# Reading a binder interface, swap by swap: KCTD6

The target is human BTB/POZ domain-containing protein KCTD6.

Target sequence: MDNGDWGYMMTDPVTLNVGGHLYTTSLTTLTRYPDSMLGAMFGGDFPTARDPQGNYFIDRDGPLFRYVLNFLRTSELTLPLDFKEFDLLRKEADFYQIEPLIQCLNDPKPLYPMDTFEEVVELSSTRKLSKYSNPVAVIITQLTITTKVHSLLEGISNYFTKWNKHMMDTRDCQVSFTFGPCDYHQEVSLRVHLMEYITKQGFTIRNTRVHHMSERANENTVEHNWTFCRLARKTDD

Starting minibinder: MRMRMTLRQSKELVDRLVDAGINFFMIVFRINGGPDLDQIVEVFLEVPDDPEIIQRARDIVREVQ

A model of the two together, with the target as the first chain:
Amino acid sequence: MDNGDWGYMMTDPVTLNVGGHLYTTSLTTLTRYPDSMLGAMFGGDFPTARDPQGNYFIDRDGPLFRYVLNFLRTSELTLPLDFKEFDLLRKEADFYQIEPLIQCLNDPKPLYPMDTFEEVVELSSTRKLSKYSNPVAVIITQLTITTKVHSLLEGISNYFTKWNKHMMDTRDCQVSFTFGPCDYHQEVSLRVHLMEYITKQGFTIRNTRVHHMSERANENTVEHNWTFCRLARKTDD
Amino acid sequence: MRMRMTLRQSKELVDRLVDAGINFFMIVFRINGGPDLDQIVEVFLEVPDDPEIIQRARDIVREVQ
């Protein structure tokens, strides 16, 4: 009884010839969206052309139908990372009248993965303080920029040094400014200028941190960190 | 004044200038942000425009190197 009625356990396959490309799927998939062209076509009310082999024929772009069919299967639009045929795919979605797919493609900017990455700049301000002064004395202040974004550091280095650009690689580059015995206002002034410079390059603050560190008997260290980020696009090669 | 030295030496230079009571501004350029104290760094050092202070700073630089 159970194994003798295999029809209810198996989907009869339907083969479409779309522009010369053959796609095999189920009636359930093709009728997922009843108001679509495919829903009407396979819902029993629309006569359809056949190729010489008897497959249902659709005179449209065969390769792009792969993405339409996968949307029908999953109700999600999934595209390769470097997909570049959005306008053409939109025309196919319009032809098949699959409204949820049309809406996915008409978003102002699809948020699929692209050749983009985050660029990061770390700005730190470290103050070494005497424990026994009244008021507490700043012994030294160090302001440090750490980044792999060489162009940001080039703007700084043009005022101070031109050393050895041929040895640059993908590792972190760092510029430190040390003041001692420090006037705190000199560090603040430089830090504000550096933050302005960083933000003018399109960076925004992602995170801030403050650390207080135990020191030797007469010293404390306070470190403030600012993490700046921006989106960047990988250039071809 | 502009010089090249190891990162270790640049940290010693800061300590010596502080101990000597010399007011200073120092810029250090590092290619490698990691813990390698033997990497060569480029240092720019500015001290007050006083011949005695300048000479004391030069002496400290020589002693560190």

All structures and outcomes here are computed from models of the binding interface, not measured.

## The loops flanking the binder's second strand

Step 1. Binder loop residue Asn23 only grazes target Gly180 and Pro181. What does the swap p.Asn23Phe do?

Prediction: Modelled affinity is about the same, so the starting design remains the parent, the best design so far, on which each step builds. Phe23 rests against target Pro181, but this added contact seems to count for little.

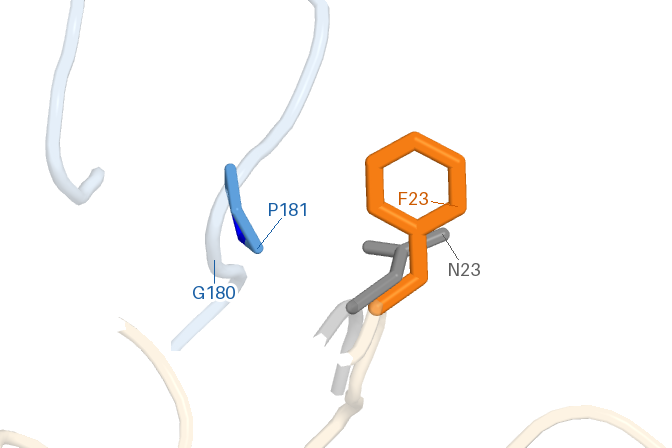
The swap p.Asn23Phe, with the old side chain gray, the new one orange, and target Gly180 and Pro181 blue. Dashes in these pictures mark polar contacts in a single prediction; only those that persist from model to model count as bonds in the text.

Step 2. Binder Ile31 sits in a loop, brushing target Met167, Arg171, Asp172 and Cys173. How does the smaller, polar p.Ile31Ser fare?

Prediction: The calculation has no clear preference, and the parent stays. Ser31 contacts target Thr170 and makes a backbone hydrogen bond to it, while binder Val14 loses its packing. Gains and losses may cancel.

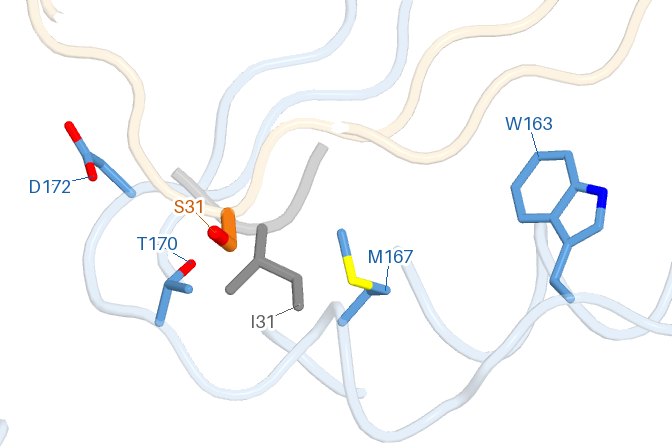
The swap p.Ile31Ser beside target Trp163, Met167, Thr170 and Asp172.

## The helix, the loop and the third strand

Step 3. Val14, on the binder's helix, lies against target Ile140 and Thr178. What follows from p.Val14Glu together with p.Ile31Glu, at the loosely engaged loop position?

Prediction: The pair probably impairs modelled binding and is dropped. Glu14 hydrogen-bonds to target Thr178, and Glu31 hardly reaches target Arg171 and Asp172. The binder shifts, and its Arg30 loses backbone pairing with target Gln174. A charge beside nonpolar Ile140 or acidic Asp172 could be costly, but neither swap is tested alone.

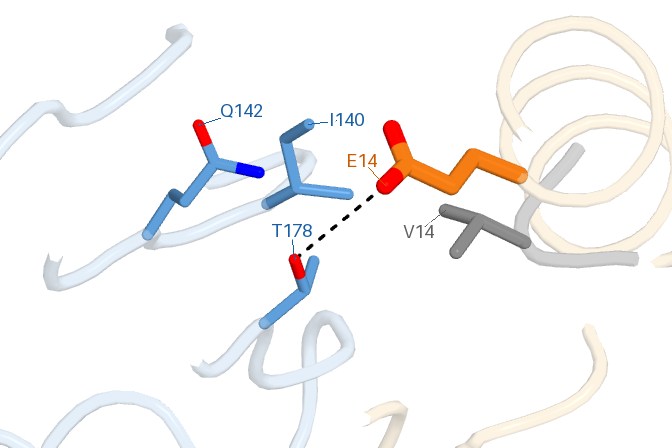
The swap p.Val14Glu beside target Ile140, Gln142 and Thr178.

Step 4. Glu42, on the binder's third strand, has no lasting target contact, and Ile31 has only glancing ones. What if p.Glu42Asn is combined with p.Ile31Ser?

Prediction: Predicted affinity is far higher, and both swaps enter the parent. Asn42 lies against target Trp163 and hydrogen-bonds to the backbone of Met167. Ser31 meets target Arg171, and binder Arg30 gains backbone pairing with target Cys173. Since p.Ile31Ser alone changes little, Asn42 appears decisive, possibly with help from Ser31. A neutral amide is easier to bury than a carboxylate and can donate a hydrogen bond.

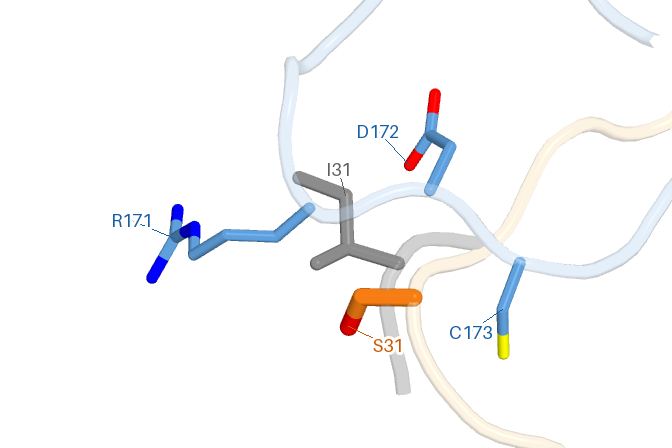
The swap p.Ile31Ser near target Arg171, Asp172 and Cys173, with the old binder overlaid on the new pose.

Step 5. Binder Ser31 now leans on target Arg171. Does trading its hydroxyl for a nonpolar branch, p.Ser31Val, matter?

Prediction: Computed binding hardly moves, so Ser31 stays. Valine also contacts target Arg171, which suggests that the previous gain does not depend on the serine hydroxyl.

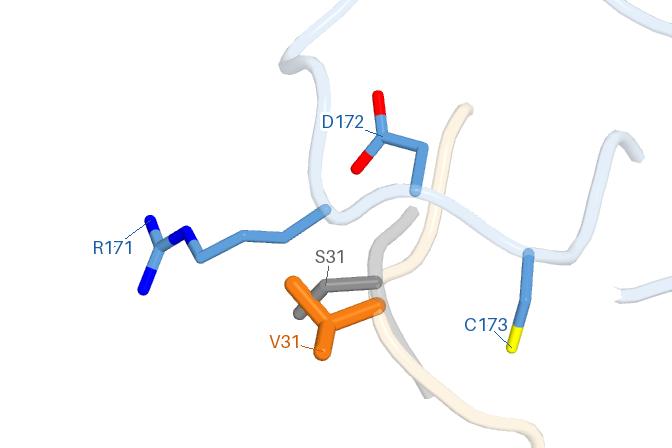
The swap p.Ser31Val beside target Arg171, Asp172 and Cys173.

## The second strand and its neighbors

Step 6. Binder Val28 pairs with target Ser176, backbone to backbone. What happens when p.Val28Phe enlarges its side chain?

Prediction: The swap is computed to be roughly neutral and is not kept. Phe28 preserves the pairing and adds packing against target Ser176, while binder Ser31 and Asn42 lose some of theirs. Main-chain hydrogen bonds are available to either residue, which may explain the tolerance.

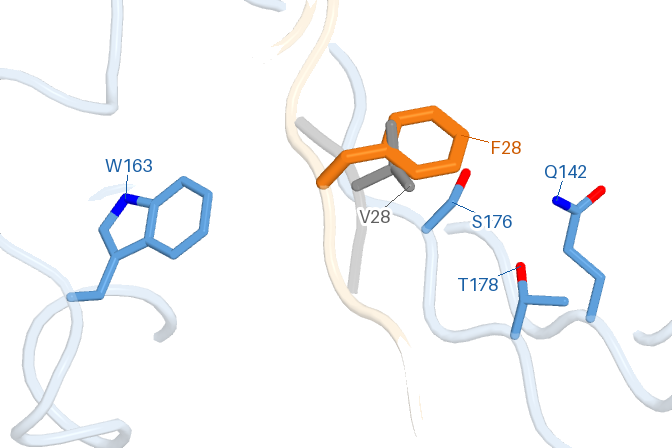
The swap p.Val28Phe among target Gln142, Trp163, Ser176 and Thr178.

Step 7. Binder Phe29 reaches target Ser157, Trp163, Met168 and Val175. What comes of removing its ring with p.Phe29Ala?

Prediction: The modelled interface improves slightly, and Ala29 joins the parent. Alanine retains the contact with target Trp163, which binder Ile27 now also reaches, and binder Phe44 meets target Lys162. A small residue may let its neighbors settle against the target, outweighing the contacts that the ring supplies.

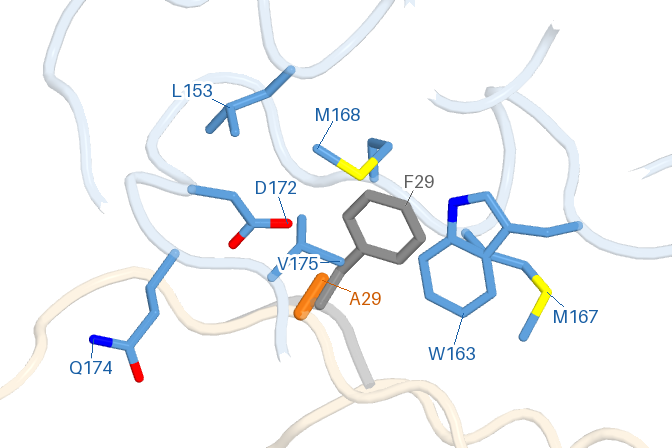
The swap p.Phe29Ala with target residues including Trp163, Met167, Met168 and Val175.

Step 8. Binder Gly33, in the loop after this strand, skims target Cys173 and Gln174. How does p.Gly33Pro compare?

Prediction: It is predicted to improve binding and is carried forward. Pro33 sits against target Cys173, with no contact changes elsewhere. Glycine is unusually flexible, so replacing it may lower the cost of ordering the loop.

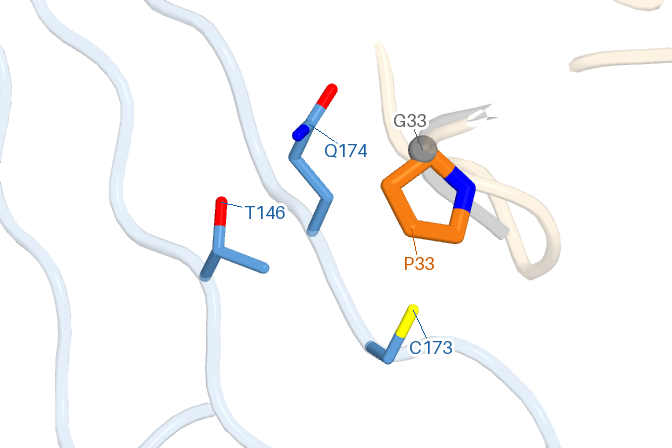
The swap p.Gly33Pro beside target Thr146, Cys173 and Gln174.

Step 9. Arg2, on the binder's first strand, hydrogen-bonds to the backbone of target Lys162 and lies against Met167. Binder Ala29 touches target Trp163. What do p.Arg2Lys and p.Ala29Asn do together?

Prediction: The calculation disfavors the pair, and the parent stands. Lys2 turns to target Asn164 and Asn29 to the backbone of target Met167, each hydrogen-bonding there. Meanwhile, binder Ile27 loses target Phe160, and binder Phe44 loses target Trp163. The new polar bonds may not repay the lost aromatic packing, though the blame cannot be assigned to either swap.

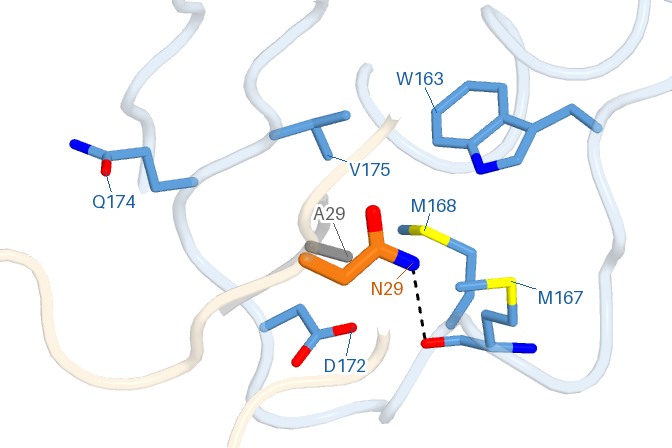
The swap p.Ala29Asn with target residues including Trp163, Met167 and Met168.

## The loops and the helix face

Step 10. Binder Asn23 lies at the fringe of target Gly180 and Pro181, while binder Ser31 contacts target Arg171 and makes a backbone hydrogen bond to Asp172. What about p.Asn23Gln with p.Ser31Pro?

Prediction: Expected affinity is little changed, and neither is kept. Gln23 reaches target Cys182. Pro31 holds on to target Arg171 without the hydrogen bond, hinting that this bond is dispensable.

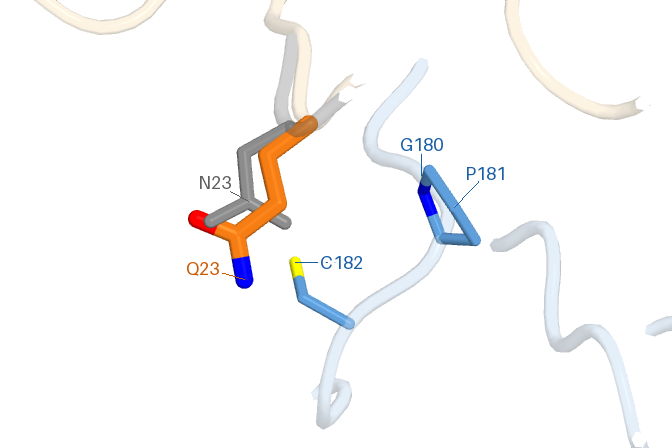
The swap p.Asn23Gln beside target Gly180, Pro181 and Cys182.

Step 11. Binder Val14 rests on target Ile140 and Thr178. How does p.Val14Thr, similar in shape but more polar, perform?

Prediction: The calculation places it level with the parent, which stays. Thr14 keeps target Ile140 but loses Thr178, and binder Val18 picks up Ile140. Retaining a compact, branched shape may be enough.

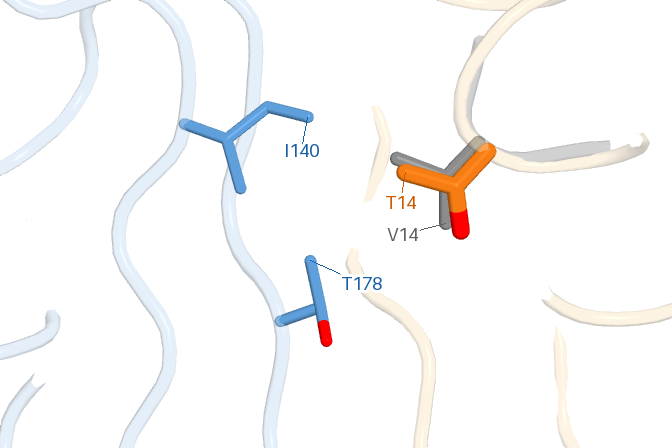
The swap p.Val14Thr beside target Ile140 and Thr178.

Step 12. Binder loop residue Ile22 scarcely meets target Gly180 and Pro181, and binder Pro33 sits on target Cys173. What results from p.Ile22Leu plus p.Pro33Ala?

Prediction: Modelled binding is much the same, and the parent is retained. Leu22 grazes target Pro181, and Ala33 only brushes target Thr146, Cys173 and Gln174. Avoiding glycine at position 33 may matter more than having the proline ring.

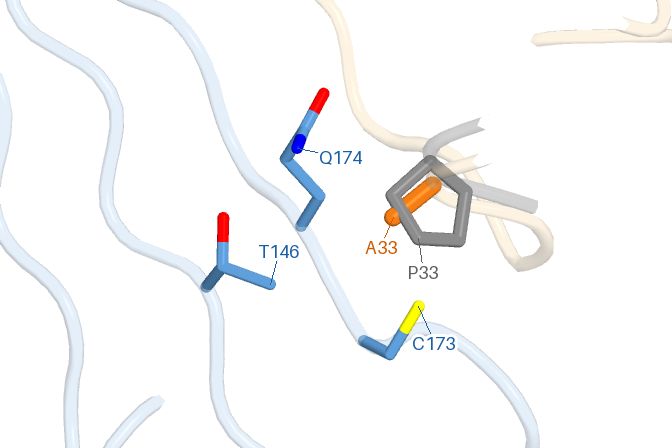
The swap p.Pro33Ala beside target Thr146, Cys173 and Gln174.

Step 13. With binder Pro33 still against target Cys173, what does the much bulkier p.Pro33Tyr bring?

Prediction: No clear change is computed, so proline remains. Tyr33 spreads over target Thr146, Cys173 and Gln174, while binder Asp15 approaches the like-charged target Glu219. Repulsion might offset the wider contact, or extra packing here may simply add little.

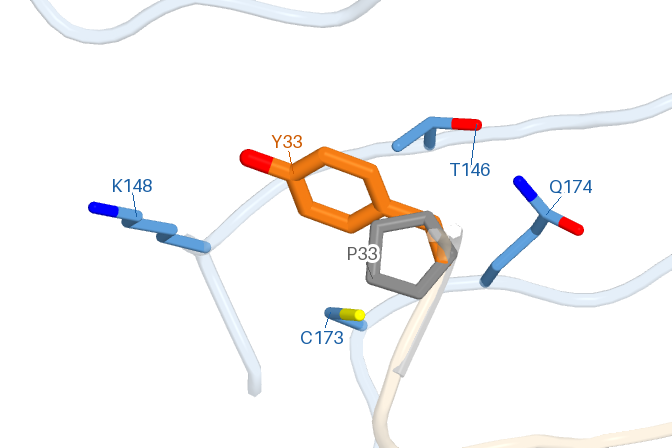
The swap p.Pro33Tyr among target Thr146, Lys148, Cys173 and Gln174.

Step 14. Val18, on the binder's helix, touches target Ile139. Does one more carbon, through p.Val18Ile, make a difference?

Prediction: Predicted affinity holds about steady, and Val18 stays. Ile18 covers target Ile139 and Ile140, but binder Val14 gives up Ile140. The two helix positions appear to share a single nonpolar patch.

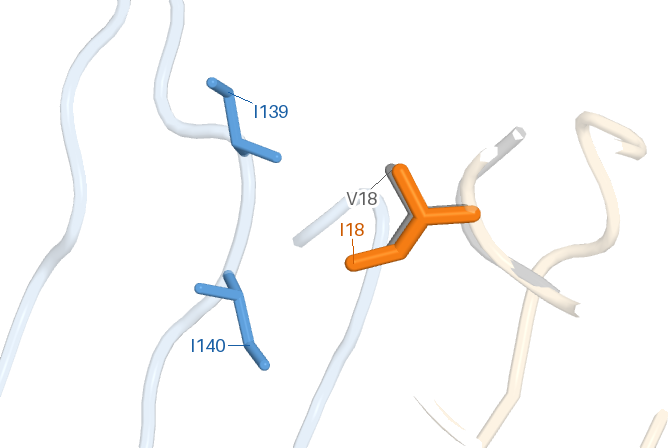
The swap p.Val18Ile beside target Ile139 and Ile140.

## Side chains along the paired strands

Step 15. Binder Phe24 lies over target Thr178 and Gly180 and pairs with the backbone of Gly180. What is the effect of p.Phe24Asn?

Prediction: The modelled interface deteriorates, and the swap is discarded. Asn24 instead contacts and hydrogen-bonds to target Asp183. The binder changes position, and its Phe25 loses target Phe177. The ring at position 24 likely helps seat this end of the strand in a way that a small amide does not.

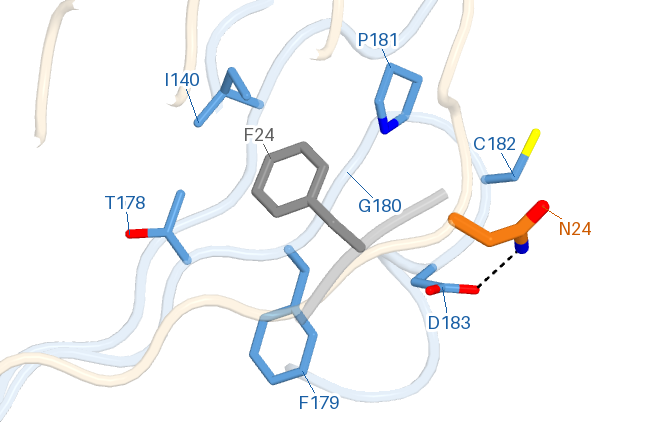
The swap p.Phe24Asn with target residues including Thr178, Gly180 and Asp183.

Step 16. Binder Ala29 contacts target Trp163. What does adding a hydroxyl with p.Ala29Ser do?

Prediction: The calculation barely distinguishes them, so alanine stays. Ser29 exchanges the tryptophan contact for a hydrogen bond to target Asp172. Small size may matter more here than polarity.

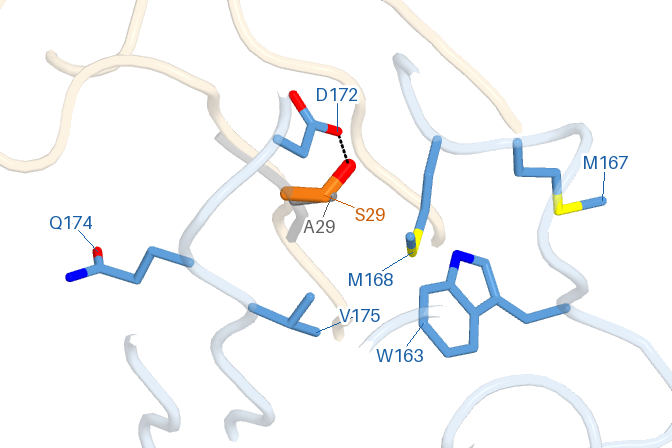
The swap p.Ala29Ser with target residues including Trp163, Met167 and Asp172.

Step 17. Binder Phe25 nestles among target Phe160, Phe177 and Phe179, and binder Val14 meets target Ile140 and Thr178. How does p.Phe25Gly fare alongside p.Val14Thr?

Prediction: The combination is computed to be unfavorable and is dropped. Thr14 keeps target Ile140, but Gly25 makes only faint contact with target Thr178 and Phe179, and binder Ile27 loses target Phe160. Because p.Val14Thr alone is neutral in this parent, glycine is the likely cause: it removes aromatic packing and generally suits strands poorly.

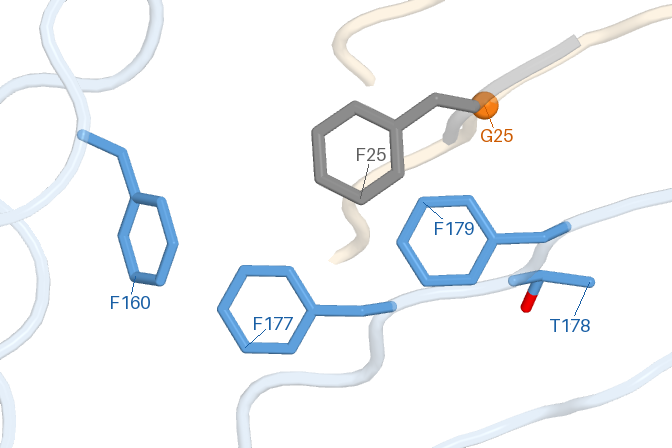
The swap p.Phe25Gly among target Phe160, Phe177, Thr178 and Phe179.

## The whole interface

The best design is the parent set in step 8, carrying p.Phe29Ala, p.Ile31Ser, p.Gly33Pro and p.Glu42Asn. Its predicted binding is far better than that of the start, and its interface is modelled with confidence.

Final sequence: MRMRMTLRQSKELVDRLVDAGINFFMIVARSNPGPDLDQIVNVFLEVPDDPEIIQRARDIVREVQ

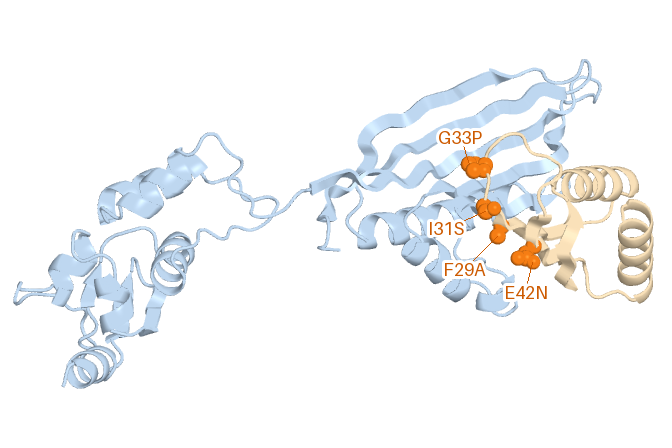
The final complex, with the target pale blue, the binder pale orange and side chains that differ from the start as orange spheres.

The predictions favor a binder strand that pairs with the target's, joining the backbones of binder Phe24, Met26, Val28 and Arg30 to the target stretch from Gly180 back to Cys173. Along it they favor large nonpolar side chains, here phenylalanines, at binder positions 24 and 25, with Phe25 and Ile27 facing the target's aromatic residues. Near target Trp163, they prefer neutral asparagine to glutamate at binder position 42, the change tied to the largest gain, and mildly prefer a small residue at 29.

At binder position 33, proline is favored over glycine, with alanine and tyrosine comparable to proline. Uncharged, branched residues at helix positions 14 and 18 suit target Ile139 and Ile140, while binder positions 23 and 31 accept varied side chains. The calculations argue against asparagine at 24 and glycine at 25 and, with less certainty about the cause, against glutamates at 14 and 31 together or Lys2 paired with Asn29. In these models, a new hydrogen bond often fails to make up for lost nonpolar packing or strand pairing.